Substitutions in a minibinder directed at the flagellar protein FlhE

The target is the flagellar protein FlhE from Enterobacterales.

Target sequence: MPFGAQAAGSWQATRAGGQLQVGGQLLTTPELRAPRALPPAASVTQLSWRITLLRAAPPGLGIKLCSVDRCLRLEGLQGTLRPGAHFAAAGPFRFVYSVASKGALLPQVQIVSNQLTVNYR

Starting minibinder sequence: PVVLASPHYNFTLQAADGSTNFSPAVVRDFLEFNEDFVEREIRQGASPEEVRELEAIRAQIRQLLREARAR

Folding the sequences together gives this model.
């Protein structure tokens, strides 16, 4: 039993983010994957994230976590989310950033790091 | 890479690690995000020239979304 009586397991990864320079740009970040093979049916019970920006988030910063087949909207620079339906636990996942505005972002949005914790069964 | 551009607008899907291989979910999110953005810009009274550009981009987005959803 990896984590007591309930959860089958957990994994965590942190990756660098990137720079978002203009409204209308969508920026994806490096992949996050489980460090070891998981059972094929392993399903997320909870996602937790922590995002570090160089500066304060601009108004309208959109944050999503995307698997190969769907994206989940994340609220805020840190939090937790229970997907509600089956969401494969192994990844790959990518964070996705955008700002719904016109023109250059001054200053640009610099995403220093993105940490993801996946609890699964 | 996916780019939808005109003289006044440049909508770009970009990976921070330089990858050009985007999942269907990410491509769909890019298209939906920018469809919403384009529709708001048109409603808010962008110049006639900008509206023409946005309408062309919107048509491209809608076509790409139809193709993605038909699969």
């Amino acid at each position: 039993m990896p984590f007591g009586a309930q959860a089958a397991g957990s994994w965590q990864a942190t990756r660098a983010g990137g720079q978002l320079q203009v409204g209308g740009q969508l920026l994806t970040t490096p992949e996050l994957r489980a460090p070891r093979a998981l059972p094929p049916a392993a399903s997320v019970t909870q996602l937790s994230w922590r995002i570090t920006l160089l500066r304060a988030a601009p108004p309208g910063l959109g944050i999503k976590l995307c698997s190969v087949d769907r994206c989940l909207r994340l609220e805020g620079l840190q939090g937790t989310l229970r997907p509600g339906a089956h969401f494969a636990a192994a990844g790959p996942f990518r964070f996705v950033y955008s700002v719904a505005s016109k023109g250059a972002l001054l200053p640009q949005v610099q995403i220093v790091s993105n940490q993801l914790t996946v609890n699964y069964r | 890479p996916v780019v939808l551009a005109s003289p006044h607008y440049n909508f770009t899907l970009q990976a921070a690690d330089g990858s050009t291989n985007f999942s269907p979910a990410v491509v769909r999110d890019f298209l939906e995000f920018n469809e919403d953005f384009v529709e708001r810009e048109i409603r808010q009274g962008a110049s006639p020239e900008e509206v023409r550009e946005l309408e062309a981009i919107r048509a491209q987005i809608r076509q790409l979304l139809r193709e993605a959803r038909a699969r």

All complexes described here are modelled, and the binding outcomes drawn from them are predictions, not measurements.

With Phe22→Asp in the binder, the modelled complex seems more loosely bound than the starting design, which remains the parent, the best design so far. Phe22 lies in a loop and only grazes target Thr28, whereas Asp22 makes no lasting contact. Binder Ser19 gains a hydrogen bond to target Arg94, but binder Asp29 loses its packing against target Cys71. The ring may support the loop in a way that a small, charged side chain cannot.

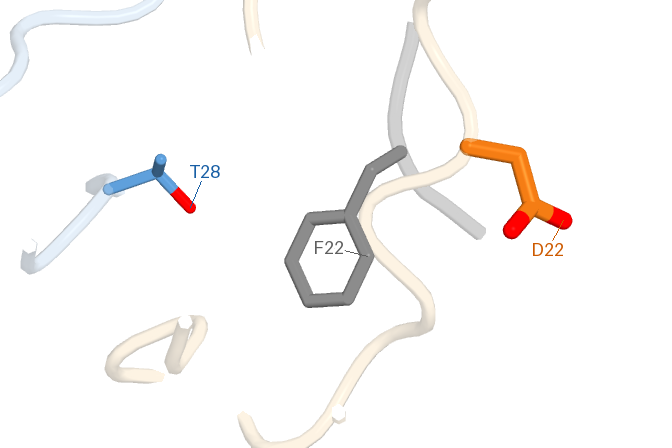
Phe22→Asp beside target Thr28, with the old side chain in gray, the new one in orange and the target in blue. Only one of the repeated predictions is pictured each time, with dashes for its possible hydrogen bonds; the discussion ignores those that don't recur across predictions.

Leu13→Phe/Ala15→Leu/Pro24→Val is predicted to diminish affinity sharply. In the parent's second strand, Leu13 rests on target Leu26 and Ala15 skims target Leu27, Thr28 and Arg94, while Pro24, in the first helix, brushes target Val68. The variant cannot be placed reliably on the target. Larger side chains may crowd the strand, or losing proline may alter the start of the helix, but these effects are not separated.

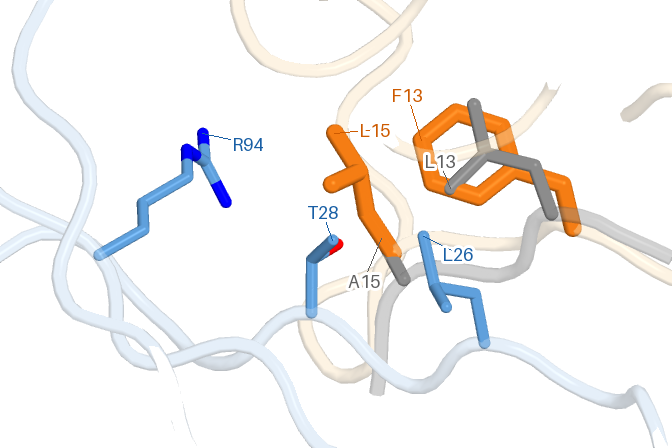
Leu13→Phe and Ala15→Leu with target Leu26, Thr28 and Arg94.

The Val26→Leu/Phe30→Leu/Glu50→Trp variant is expected to bind far less tightly than the parent. Binder Val26 normally fits against target Thr28 and Cys66, and Phe30 against target Leu26, while Glu50, in the second helix, forms a salt bridge with target Lys102. No dependable arrangement emerges for the variant, plausibly because it reshapes two packing residues and removes a charge pair at once.

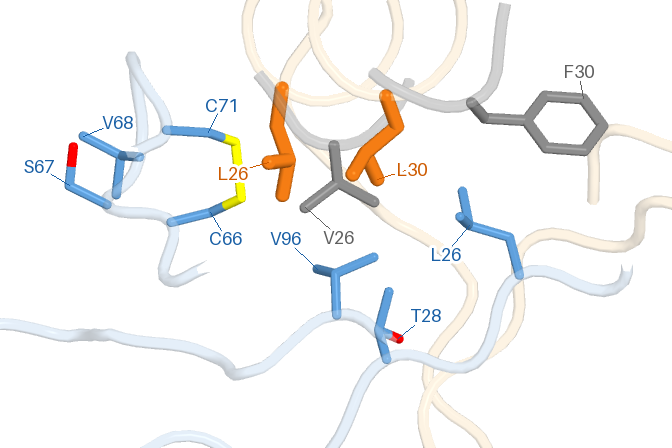
Val26→Leu and Phe30→Leu among target residues including Leu26, Thr28 and Cys66.

Ser23→His/Ala25→Ile/Phe37→Ala likely makes the design a much looser binder, according to the prediction. In the parent, loop residue Ser23 leans on target Val68, Ala25 sits against the target's Val68–Arg70 loop, and Phe37 covers target Ala100, Ser101 and Lys102. The variant's binding mode is uncertain. Added bulk near Val68 and loss of the aromatic ring could each contribute.

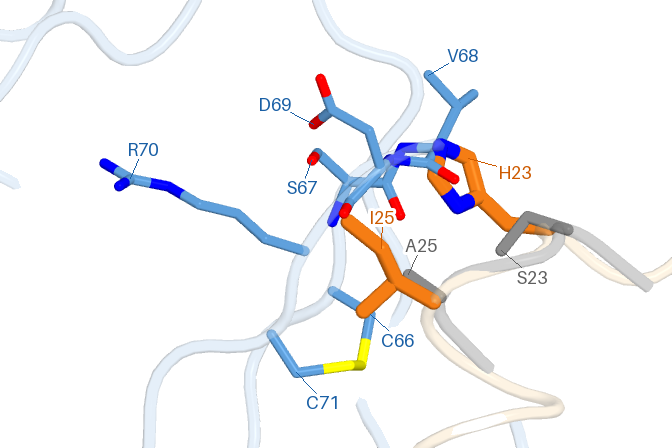
Ser23→His and Ala25→Ile, laid onto the parent's pose, beside target Cys66 through Cys71.

Ala25→Arg yields a binder predicted to grip the target far less firmly than the parent. Ala25, early in the first helix, makes a backbone hydrogen bond with target Val68 and nestles against target Asp69 and Arg70. Arginine could in principle pair with Asp69, yet the variant finds no convincing position. The close backbone approach probably leaves too little room for a long side chain.

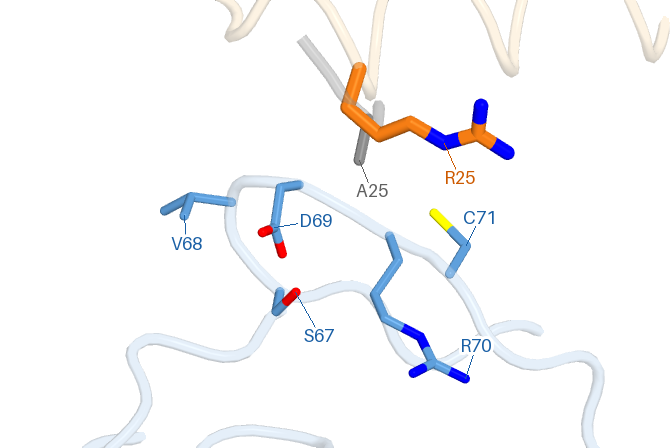
Ala25→Arg beside target Val68, Asp69 and Arg70.

With Ala25→Gln, the modelled complex also seems much more loosely bound. The fit of alanine against the target loop again gives way to an uncertain placement. Because glutamine is neutral, size is a better explanation than charge for both single substitutions at this position.

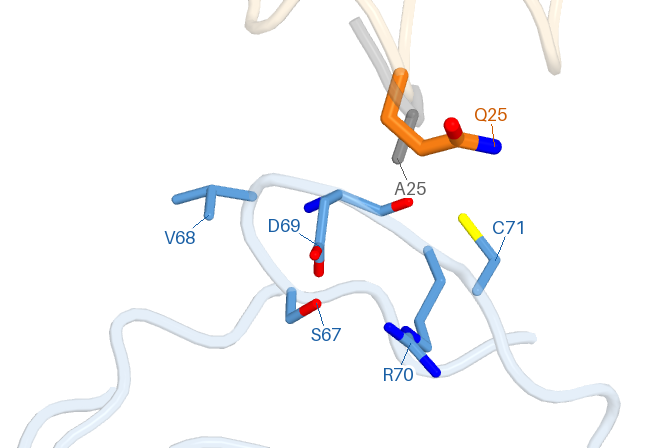
Ala25→Gln with target Ser67 through Cys71.

Glu50→Ala seems to diminish predicted affinity. The salt bridge from the binder's second helix to target Lys102 disappears, and alanine makes no persistent contact in its place. No other contact changes, which suggests that the charge pair itself is useful in this parent.

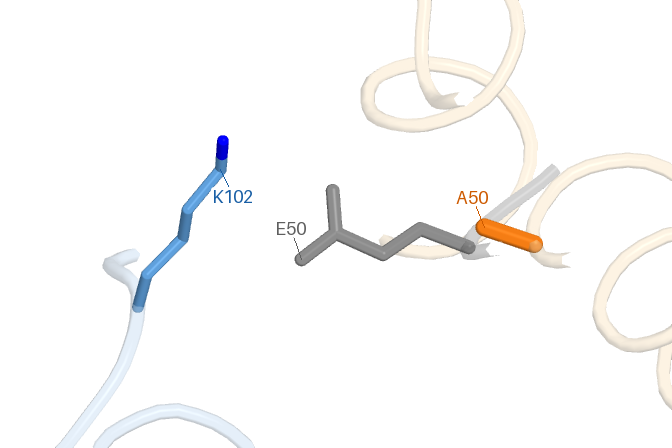
Glu50→Ala near target Lys102.

The Phe11→Ser/Arg40→Met variant is expected to bind less tightly than the parent. On the binder's second strand, Phe11 lies against target Gly24, and serine trades that packing for a hydrogen bond to the glycine backbone, while binder Asn34 loses its own bond there. In the first helix, Met40 gives up the marginal contact of Arg40 with target Ala100. The new polar contact apparently does not cover these losses, although neither substitution is tested alone.

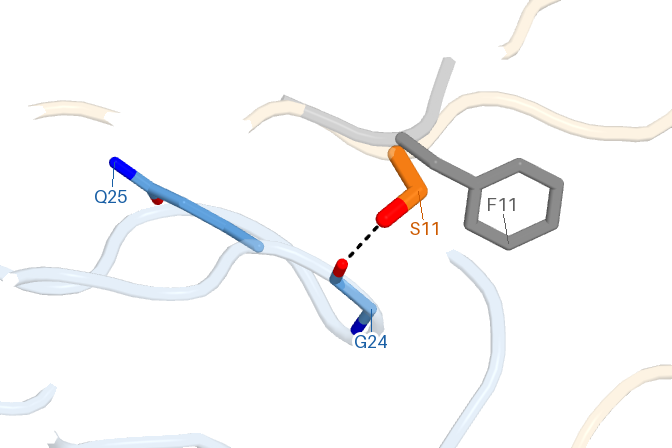
Phe11→Ser beside target Gly24 and Gln25.

Glu50→Tyr is predicted to make the design a looser binder. Tyrosine cannot reproduce the salt bridge to target Lys102, and the variant's position on the target is poorly defined. With both a small and a large neutral residue falling short, the missing negative charge is the likely common cause.

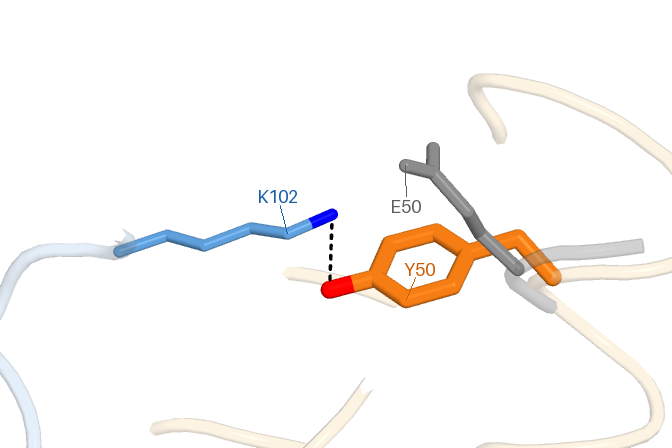
Glu50→Tyr near target Lys102.

Leu13→Trp/Ala16→Asn yields a binder whose computed grip is far weaker than the parent's. Leu13 ordinarily contacts target Leu26, and binder Ala16, just past the strand, shares a backbone hydrogen bond with target Thr28. No trustworthy complex forms in the model. This result and the earlier Phe13 variant hint that large rings disturb the strand pairing, but both involve other substitutions.

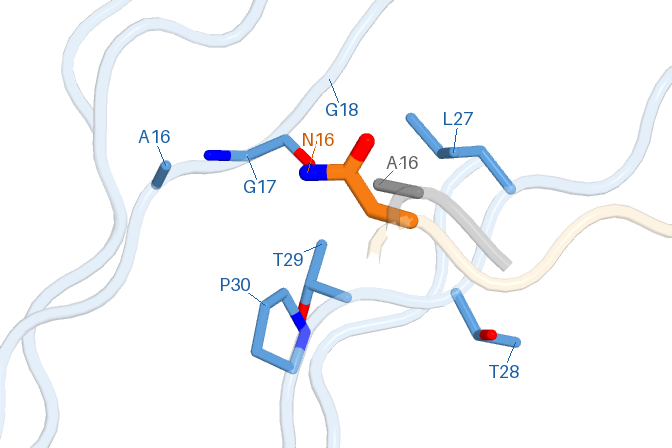
Binder Ala16→Asn among target residues including Gly17, Thr28 and Pro30.

With Phe33→Tyr, the predicted complex seems far more loosely bound. Phe33 projects from the first helix into a patch formed by target Gly24, Leu26, Ser98, Val99 and Ala100. Tyrosine adds only a hydroxyl, yet the variant cannot be positioned with confidence. The site may lack either the space for that group or a partner for it once buried.

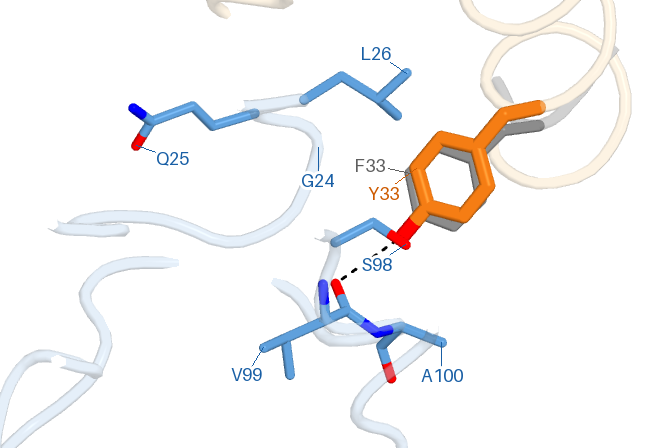
Phe33→Tyr with target Gly24, Leu26, Ser98, Val99 and Ala100.

Phe22→Tyr seems to leave computed affinity intact, and the parent is retained. Tyrosine grazes target Thr28 just as phenylalanine does, although binder Gln14 loses a hydrogen bond to target Gln25. Set against the aspartate result, this suggests that the loop position suits an aromatic ring and has room for a hydroxyl.

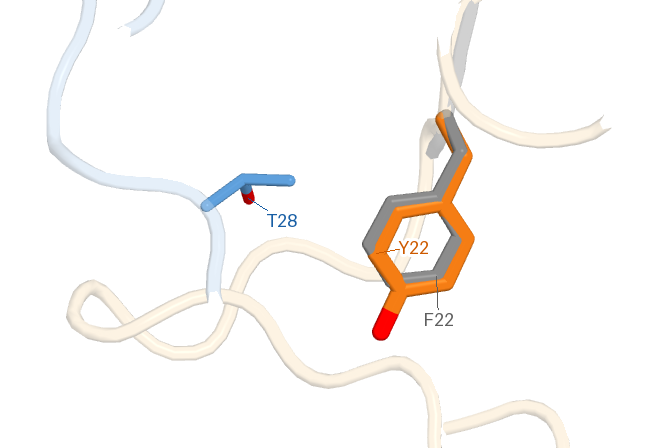
Phe22→Tyr beside target Thr28.

The Asp29→Glu variant is predicted to bind far more tightly than the parent and replaces it. In the first helix, both acids lie against target Lys64 and Cys71 and form a salt bridge with the lysine, so the contacts alone do not explain the gain. The extra methylene may let the carboxylate meet Lys64 with better geometry.

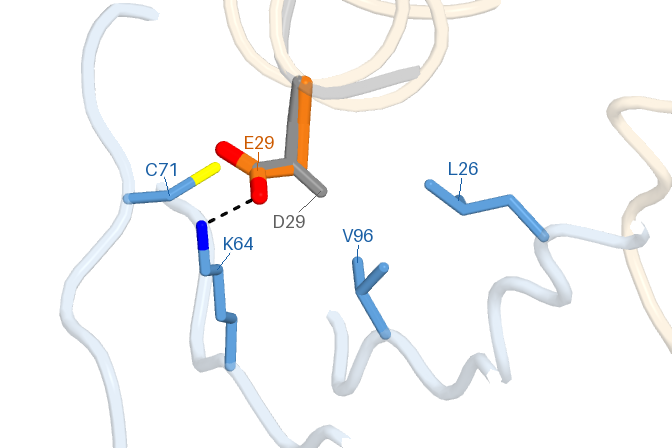
Asp29→Glu with target Leu26, Lys64, Cys71 and Val96.

Thr12→Val/Phe37→Gln/Arg69→Glu likely makes the design a tighter binder in the model, and all three substitutions pass into the new parent. Val12, a residue well suited to strands, keeps the backbone hydrogen bond with target Leu26. Gln37 exchanges ring packing on target Ala100 through Lys102 for contact with target Gly24 and a hydrogen bond to the backbone of target Ser101. Binder position 69, in the second helix, has no stable target contact before or after. Elsewhere, binder Ala16 meets target Gly17, and binder Ser19 and Asn21 bond to target Arg94, which loses its salt bridge with binder Asp17. Binder Tyr9 and Val26 also lose their packing on target Lys102 and Thr28, respectively. No single substitution can be credited.

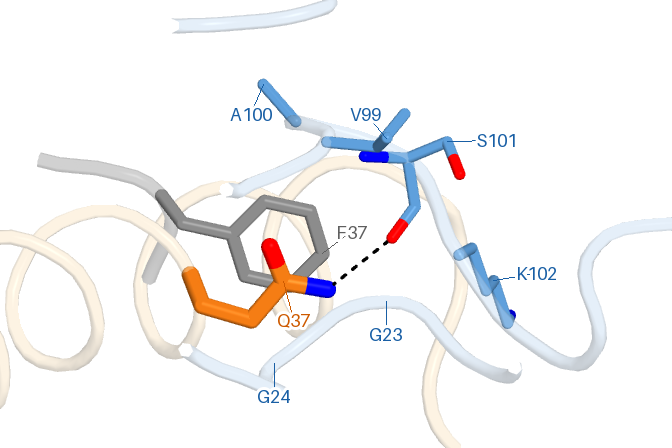
Phe37→Gln with target Gly24, Ala100, Ser101 and Lys102.

Asp17→Glu/Phe30→Glu yields a binder expected to grip the target much less firmly. In the parent, loop residue Asp17 rests on target Pro30, and Phe30 on target Leu26. The variant has no reliable binding mode. Placing a carboxylate against leucine is a plausible cause, although the loop substitution may also matter.

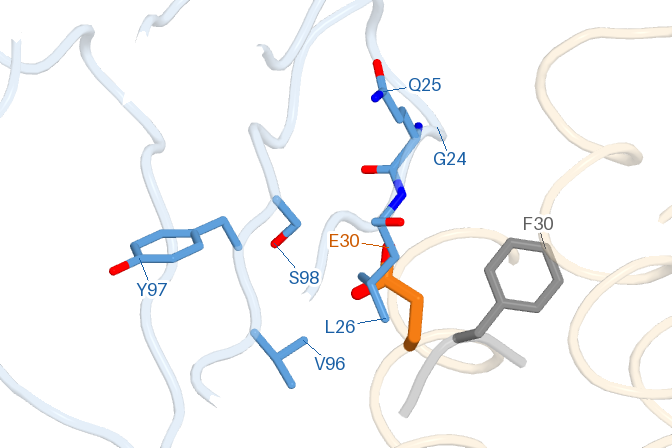
Phe30→Glu, laid onto the parent's pose, near target Leu26, Val96 and Ser98.

With Asn10→Leu, the modelled complex seems more loosely bound. Asn10, on the second strand, has no regular target partner, and leucine only brushes target Gly23. Binder Val12 gains a backbone bond to target Gly24, and binder Gln37 reaches target Ala100. However, binder Ser19 and Asn21 lose their bonds to target Arg94, and binder Ser23 loses one to the backbone of target Ser67. The cost may therefore be indirect, arising from a shift in how the binder sits.

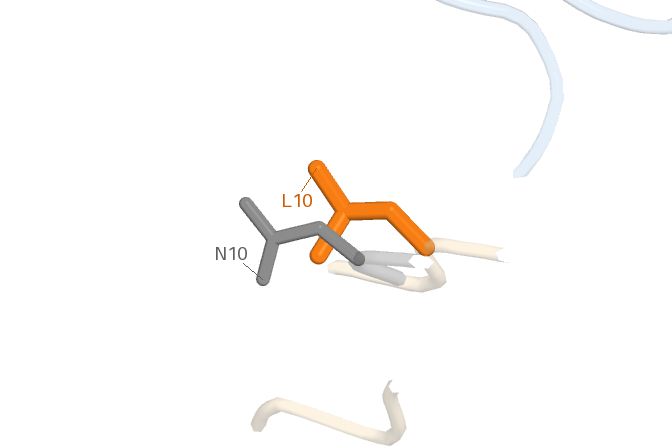
Asn10→Leu, with no target residue close enough to be drawn.

Gln14→Ser/Val38→Phe seems to enhance predicted affinity, and this variant becomes the parent. Ser14 preserves the strand's hydrogen bond to target Gln25 and its backbone bonds with target Leu26 and Thr28. Position 38, in the first helix, makes no sustained target contact with either side chain. Binder Val12 gains a backbone bond with target Gly24 and packing on target Gln25. Binder Asp17 recovers its salt bridge to target Arg94, replacing the bonds from Ser19 and Asn21, while binder Ala16 leaves target Gly17. Longer strand pairing may help, but the same Gly24 bond appears in the Leu10 variant, and the two substitutions are not separated.

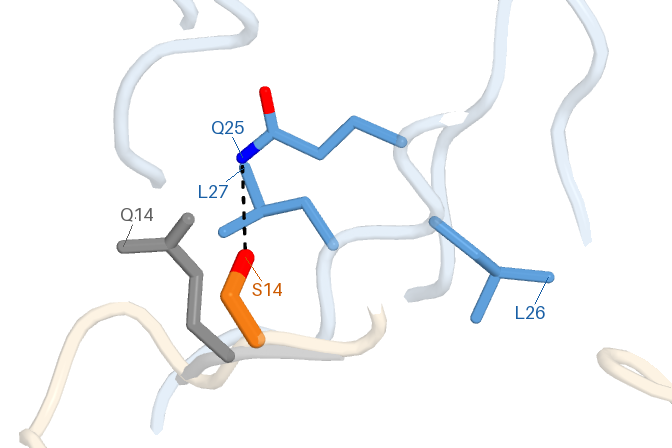
Gln14→Ser beside target Gln25, Leu26 and Leu27.

The Ala15→Ser/Asp17→Ala/Glu29→Phe variant is expected to bind far less tightly than the parent. Ser15 still skims target Leu27 and Thr28 but no longer Arg94. Ala17 loses the salt bridge to target Arg94 and scarcely reaches target Pro30. Phe29 lies against target Leu26, Lys64 and Val96 but cannot form a salt bridge with the lysine. Binder Ser14 and Phe22 gain contacts with target Thr28, and binder Phe33 with target Ala100. The added contacts apparently do not compensate for two lost charge pairs, though each substitution's share is unknown.

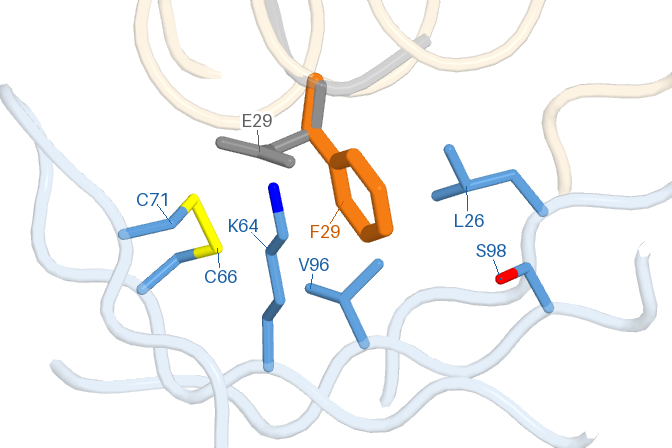
Glu29→Phe with target Leu26, Lys64, Cys71 and Val96.

The best design overall carries Thr12→Val/Gln14→Ser/Asp29→Glu/Phe37→Gln/Val38→Phe/Arg69→Glu. It is predicted to bind far more tightly than the starting design, and its interface is modelled with confidence.

Final sequence: PVVLASPHYNFVLSAADGSTNFSPAVVREFLEFNEDQFEREIRQGASPEEVRELEAIRAQIRQLLREAEAR

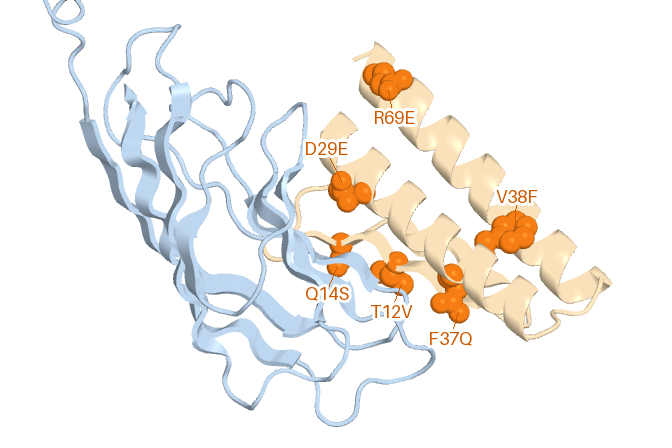
The final complex, with the target in pale blue, the binder in pale orange and the side chains that differ from the start as orange spheres.

The predictions favor a binder that pairs a strand with FlhE and lays a helix alongside it. Binder residues 12, 14 and 16 make backbone hydrogen bonds with target Gly24, Leu26 and Thr28, and valine at 12 and serine at 14 are compatible with this pairing. Nonpolar Leu13, Phe30 and Phe33 gather around target Leu26, Val26 fits against target Thr28 and Cys66, and a small Ala25 sits close to the target's Val68–Arg70 loop. An aromatic residue is preferred to aspartate at binder position 22.

Around this core, the predictions favor acidic side chains facing the target's basic ones. Glutamate at binder position 29, paired with target Lys64, is the only improvement traced to a single substitution. In the final model, binder Glu32 also pairs with Lys64, Asp17 with target Arg94, and Glu41 with target Lys102, the partner of Glu50 in the starting design. The predictions disfavor long side chains at binder position 25, a hydroxyl on Phe33, leucine at 10 and removal of acids engaged in salt bridges. On the weaker evidence of combined substitutions, they also disfavor large rings at position 13 and replacement of Phe30.